The starting design is a 78-residue minibinder whose three helices meet a largely loop-built surface of an IclR family transcriptional regulator from Pseudomonadota. All structures and outcomes here are computed, and none has been tested by experiment.

Target sequence: MLELEIIEQPDTSKKDNSSENSSMLKGVVILEALAALQQPATLAQLMQITGMPKASLHRTLAIFEEAGLVAREPGGRTYAPGERLSRLAMSTLTHDSVSAIRHTILRGLVADLGETCNLAVLRRGELFYLDRVEADWALRLHLPPGTVLPPHCSASGKLLLAYKPADERSKILENMPLQQFTHRTITDRHLLESEMERIVSTGYAIDNEEYVLGVSCVAVPVRDSLGEVVAAIAVHAATARLPLNQAMEHIPKLKEASERISQTLS

Starting binder: MEFFEQMKQLGLNEVEDQFDRYPDVDEYLEAIRKEMRVVYPQQLKSGVNITEEEWEELLDEMLEEIREEYLEKRAERQ

Computed backbone of the complex, before any changes:
């Protein structure tokens, strides 16, 4: 289960609320705050988000650091999720009880479309598949589990970047190498920004052989209960088998599956 | 033609993935052949000017290259 909410408790100097004052739940709030931030956090930033007193927060972070749930970044002034927390998150996301309904929805979509579909998220400027169901074609793009895709040349990656707030998106793009994979890859930052404006305007994204010649992709957003885009669902196929204009005819079915997946996120 | 090169690269890049699905190389190549024959009339509708004979000649060349890669990669796994 993806959870993208940031826990913020400004102005509170440890006001008692029995569920929030539990020592165990206070630890969870700290971990949630770290996981929700896109950057390593200072003690001061964590104090603002959690509302915890400095001494209490510092002691808890030290315990979490020793346990591997939190790590210090180079320089020792900021905190980030530790390796143990990352393993717990991955185990939860791949747990059968959490992923089963999304996988069933995705399998149904592949059965309807006859082509490979995936569900992807963007994390720290990298595109990760939460799920992928490949069609039975012998000639298809196979992506092993754990493959990291470049966001600027994938439909899902461009879509997820496009829905980031404009200032955040610009900062990501300034630091993102726009590697050329094909002669169709967009490597000009101005053109890529224009493409992302089009994506927001139309509500879908296209990969027009930009990552692999002969493979095209169409993606639509998946929204959480607050209306925020948190994932992308996409179809991709050999262009010769499913030309892009025909793939775009599947957008209504992609949106229907997106709505069903969105319901699993509430 | 460029279309065949693109499809050939998909087959070449995915050959190791196919070992479990198609333990026999001839079954792999036959699956590709059937898929390319389904695609042929779609290419004609899109305006590609190629005869069925020319298509089959390109397909045979493509399949032999994929066969060679499949067998080479299979032997490396031994």

Binder helix 1 runs past the target's Leu213, Gly214 and Val215 and on to His142. Helix 2 lies against the target loop holding Trp137, Ala138 and Leu139, and reaches Ala240 and Arg241. All three helices touch Leu139. Throughout, residues numbered above 100 are the target's, and the rest are the binder's.

Trial 1 makes E35A in helix 2, where Glu35 packs on the target's Trp137 and Ala138 and hydrogen bonds to the backbone of Ala138 and Leu139. The predicted effect on binding is strongly unfavorable. The variant cannot be placed on the target with confidence. Alanine's side chain cannot hydrogen bond, so the substitution probably removes an anchor on this loop.

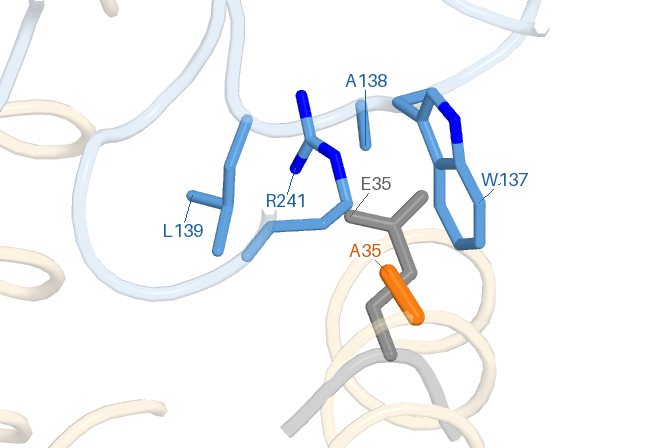
E35A beside target Trp137, Ala138 and Leu139, with the old side chain gray, the new one orange and target residues blue. Throughout, dashed lines are the polar contacts of just the one model drawn; the description keeps to bonds found in a majority of the models.

Trial 2 tries V39Y, one turn further along, where valine rests on the target's Ala240 and Arg241. With V39Y, predicted affinity stays about where it was, and the starting design remains the current lead. Tyrosine packs on Arg241 and hydrogen bonds to it but leaves Ala240, so the gain and loss may cancel.

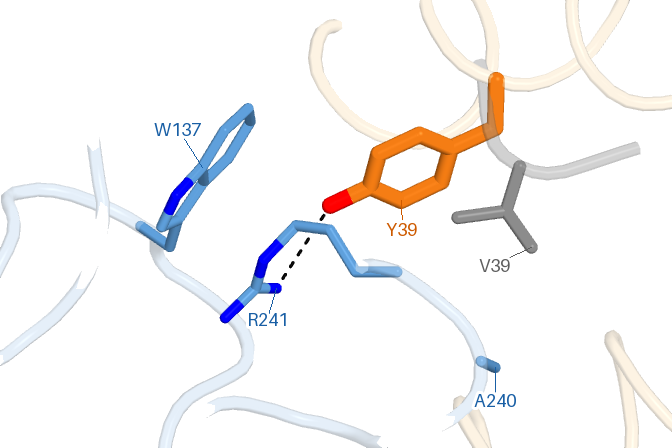
V39Y near target Ala240 and Arg241.

Trial 3 pairs E14S with D17E in helix 1. Glu14 packs on the target's Leu141 and His142 and hydrogen bonds to the His142 backbone, while Asp17 packs on and hydrogen bonds to His142. If both are engineered in, the target is expected to find an essentially unchanged partner, and neither is kept. Ser14 only grazes Arg140, Glu17 preserves the histidine contacts, and Leu10 picks up Leu141. The contacts of Glu14 may be dispensable.

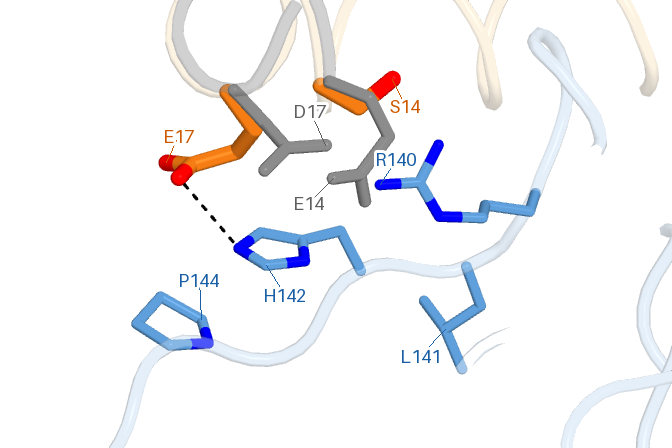
E14S and D17E with target Arg140, Leu141 and His142.

Trial 4 makes E14G alone, removing the same side chain from Leu141 and His142. Applied to this binder, E14G is predicted to benefit binding, and the variant becomes the current lead. Gly14 has no lasting target contact. Leu10 gains Ala238, and Arg21 loses its hydrogen bond to the Trp137 backbone. Perhaps the helix seats differently, but the contacts do not explain why glycine helps when the serine-containing pair does not.

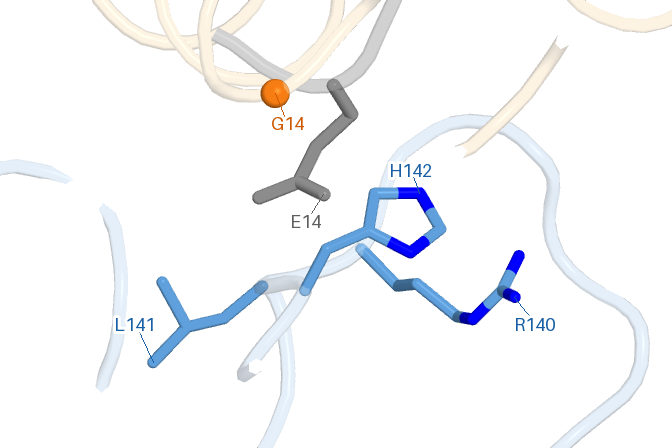
E14G opposite target Arg140, Leu141 and His142.

Trial 5 combines L10Y and Q42L. Leu10 sits against the target's Leu139, Val215 and Ala238, while Gln42 in helix 2 only brushes Ala240 and Arg241. Against the current lead, the variant is at a predicted disadvantage. Tyr10 keeps Leu139 and Val215 and adds Arg140 and Leu141, but both it and Met7 lose Ala238. Leu42 stays peripheral. The ring may be too bulky to nestle in, though the two substitutions cannot be separated.

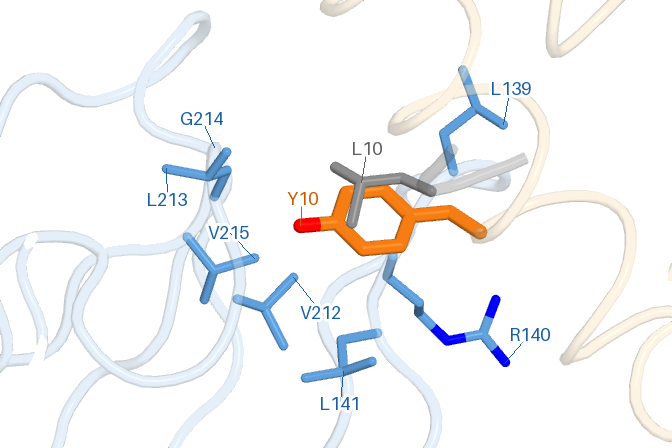
L10Y among target Leu139, Arg140, Leu141 and Val215.

Trial 6 introduces F19L in helix 1 and V38I in helix 2, where neither original residue holds a steady target contact. The computed effect on binding is about nil, and the pair is set aside. Leu19 remains off the target and Ile38 reaches Trp137. Elsewhere, Asp17 gains a salt bridge with Arg140 and Tyr22 loses Ala138. These shifts seem to be minor or to offset one another.

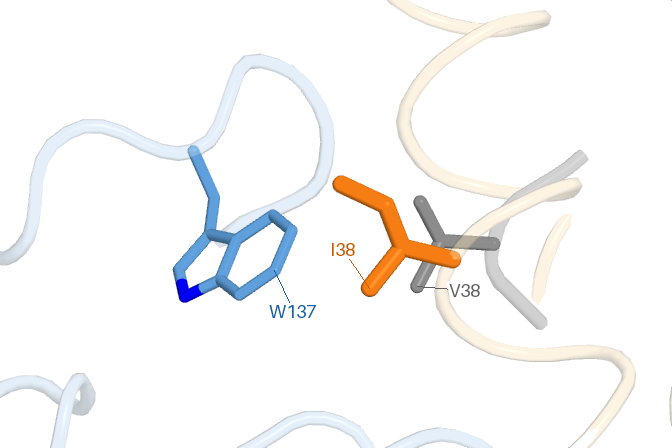
V38I next to target Trp137.

Trial 7 makes E35D, shortening the glutamate that packs on Trp137 and Ala138 and bonds to the loop backbone. With E35D, modelled affinity hardly moves, so the current lead keeps Glu35. Aspartate retains the hydrogen bonds to the Ala138 and Leu139 backbone and packs on Trp137 and Leu139. Set beside the alanine result, this suggests that the carboxylate, a good acceptor for backbone NH groups, matters more than its exact reach.

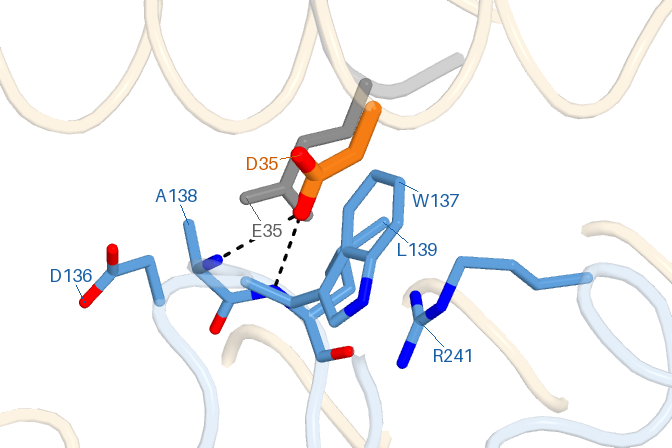
E35D against target Trp137, Ala138 and Leu139.

Trial 8 makes R21H and M62L. Arg21 in helix 1 packs on the target's Asp136 and hydrogen bonds to its backbone, while lying near the like-charged Arg140. Met62 in helix 3 touches Leu139. With these built in, the target is expected to find a looser partner. Neither new residue keeps a steady contact, and Tyr22 loses Ala138. Both side chains are shorter and probably cannot span the gap, but either could account for the loss.

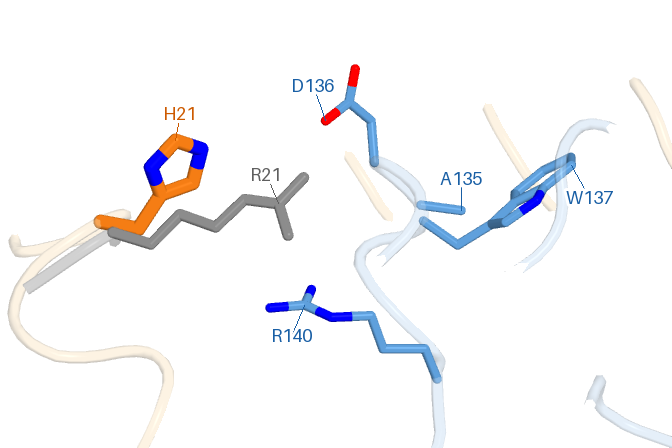
R21H near target Asp136 and Arg140.

Trial 9 tests L10N at the leucine that contacts the target's Leu139, Val215 and Ala238. L10N is predicted to be detrimental to binding. Asparagine gives up that packing and only skims Arg140 and Leu141, while Gln6 loses Gly214 and Met62 loses Leu139. A polar amide is probably a poor match for this nonpolar patch. Together with the tyrosine variant, it points to a preference for a medium-sized aliphatic side chain.

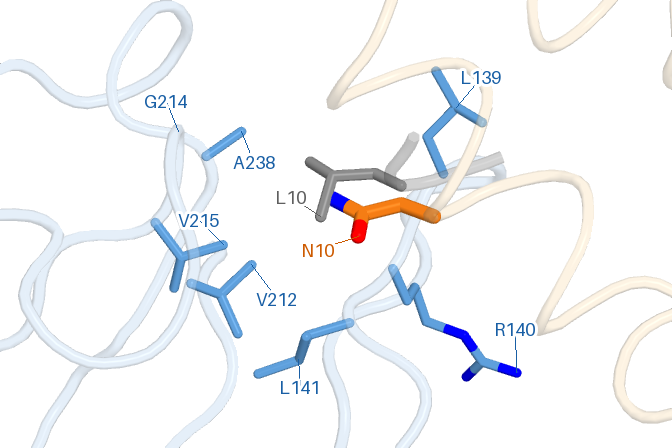
L10N with target Leu139, Arg140, Leu141, Val215 and Ala238.

Trial 10 makes Q18E in helix 1, where glutamine has only glancing contact with the target's Ala138 and Arg140. Between Q18E and the current lead, the predicted advantage goes to the variant, which takes over. Glu18 forms a salt bridge with Arg140 and packs on His142. Glutamate is nearly the same shape as glutamine, so the added charge is the likely cause. It appears to outweigh the packing lost by Phe3 on Ala240, Leu10 on Ala238 and Tyr22 on Ala138.

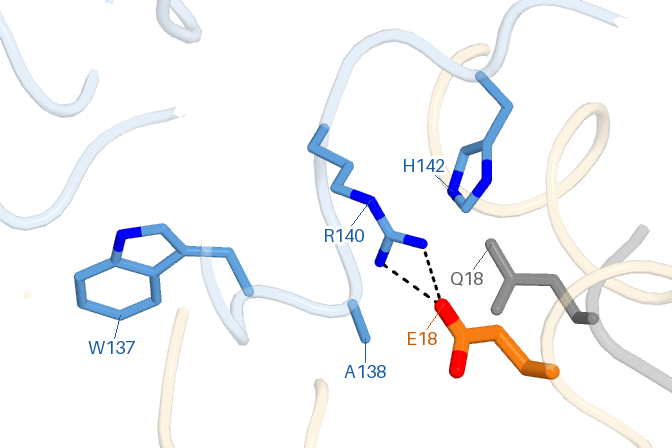
Q18E alongside target Arg140 and His142.

Trial 11 tries Q6K early in helix 1, where Gln6 lies on the target's Leu213 and Gly214. Its predicted effect on binding is highly unfavorable. Lysine keeps that packing and even forms a salt bridge with Glu209, while Met7 loses Ala238. These contacts do not readily explain so large a drop, and they show that a new salt bridge is no guarantee of a better design.

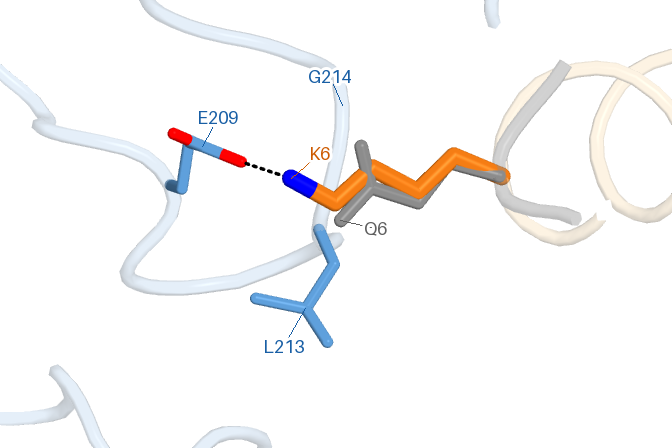
Q6K by target Glu209, Leu213 and Gly214.

Trial 12 makes G11R, replacing a helix 1 glycine that just grazes the target's Leu139. With G11R, predicted affinity falls steeply. No reliable binding arrangement emerges. There is probably little room between helix and loop here, and arginine may also bring positive charge too close to the target's Arg140.

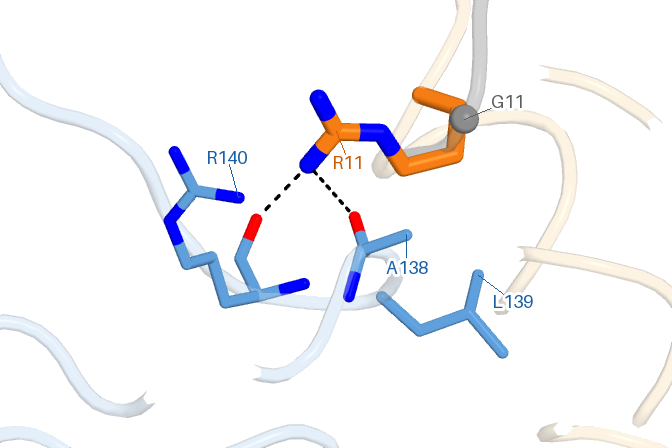
G11R facing target Ala138, Leu139 and Arg140.

Trial 13 combines E35D with N49D. Glu35 still holds the target's Trp137, Ala138 and Leu139, while Asn49, in a binder loop, has no steady target contact. If both are introduced, the target is expected to find a much looser partner. Asp35 keeps the backbone hydrogen bonds but packs only on Trp137, and Asp49 stays off the target. Leu10 loses Arg140 and Val39 loses Ala240, although Gln6, Glu18 and Val38 gain contacts. E35D alone is neutral before Q18E is added, so the cause could be N49D, the changed background or the combination.

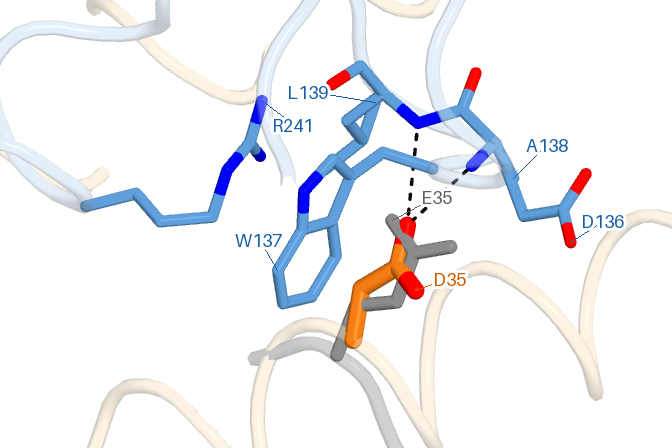
E35D with target Trp137, Ala138 and Leu139.

Trial 14 makes S46E in helix 2 and W55F in helix 3, at positions with no lasting target contact. Applied together, they are predicted to benefit binding, and the variant becomes the current lead. Glu46 packs on the target's Pro243, Phe55 stays off the target, and Phe3 regains Ala240. The longer side chain at position 46 may extend the interface, or Phe55 may alter packing within the binder, so neither can take the credit alone.

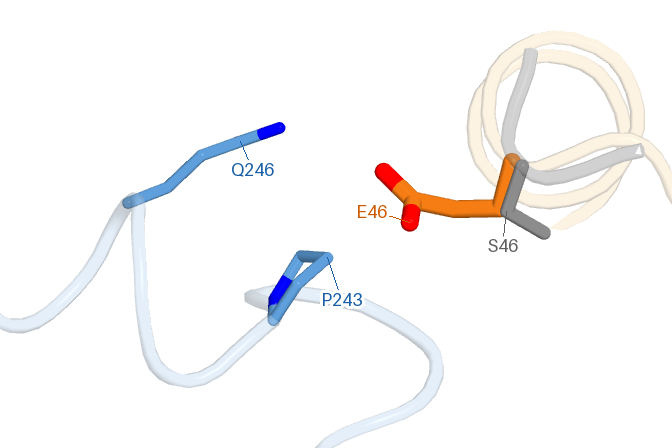
S46E near target Pro243 and Gln246.

Trial 15 pairs E35R, at the glutamate bonded to the backbone of the target's Ala138 and Leu139, with Q42F, at a glutamine that now packs on Pro243. In the predicted comparison, the current lead has a large advantage. The variant yields no trustworthy complex. Arginine donates hydrogen bonds where a carboxylate accepts them, which would fit the other results at position 35, but Phe42 may also contribute.

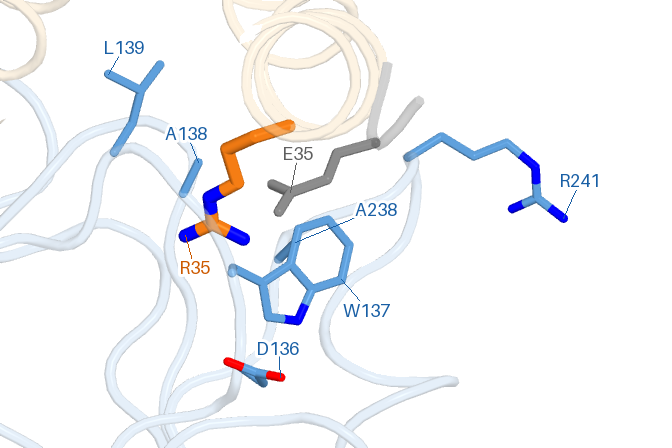
E35R near target Trp137, Ala138, Leu139 and Arg241.

Trial 16 makes M7F in helix 1, where methionine lies among the target's Leu139, Ala238 and Ala240. The computed effect on binding is severely unfavorable. Phenylalanine touches the same residues, but Phe3 and Val39 lose Ala240 and Gln42 loses Pro243. The rigid ring may prop the binder away from the target where flexible methionine can conform to it.

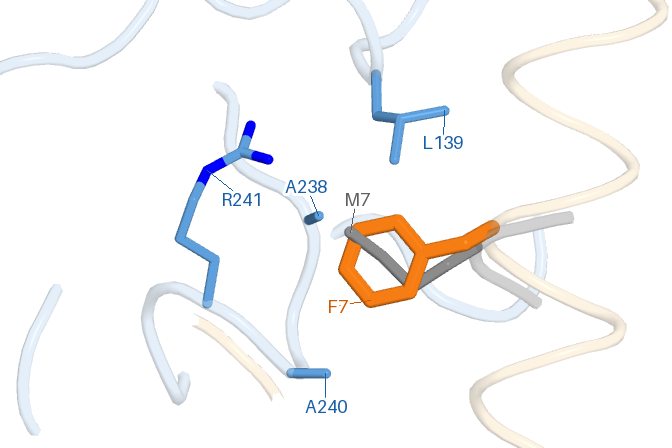
M7F among target Leu139, Ala238 and Ala240.

The best design overall comes from trial 14 and carries E14G, Q18E, S46E and W55F. It is predicted to bind far better than the start, and its interface is modelled with confidence.

Final binder: MEFFEQMKQLGLNGVEDEFDRYPDVDEYLEAIRKEMRVVYPQQLKEGVNITEEEFEELLDEMLEEIREEYLEKRAERQ

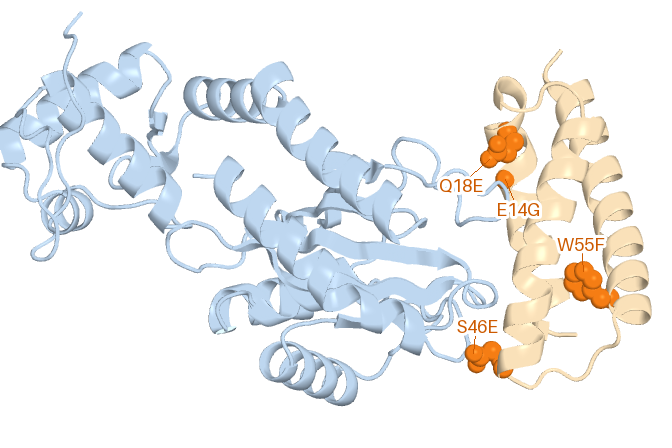
The whole final complex, with the target pale blue, the binder pale orange and the side chains that differ from the start as orange spheres.

For this target, the predictions favor a close-fitting nonpolar center, with flexible Met7 and aliphatic Leu10 on the patch formed by the target's Leu139, Val215, Ala238 and Ala240. Binder Ile32, Met36 and Met62 also cover Leu139. Around that center, they favor a carboxylate at position 35 for the backbone of Ala138 and Leu139, with glutamate the safer choice, and another at position 18 for Arg140. Glycine is favored at position 14, and an acidic residue at 17 maintains contact with His142. On evidence from paired substitutions only, they also favor keeping Arg21 and Met62 and adopting Glu46 with Phe55. Position 39 accepts valine or tyrosine.

The predictions argue against an aromatic ring at position 7 and probably at 10, asparagine at 10, lysine at 6, arginine at 11, loss of the carboxylate at 35, and E35D combined with N49D.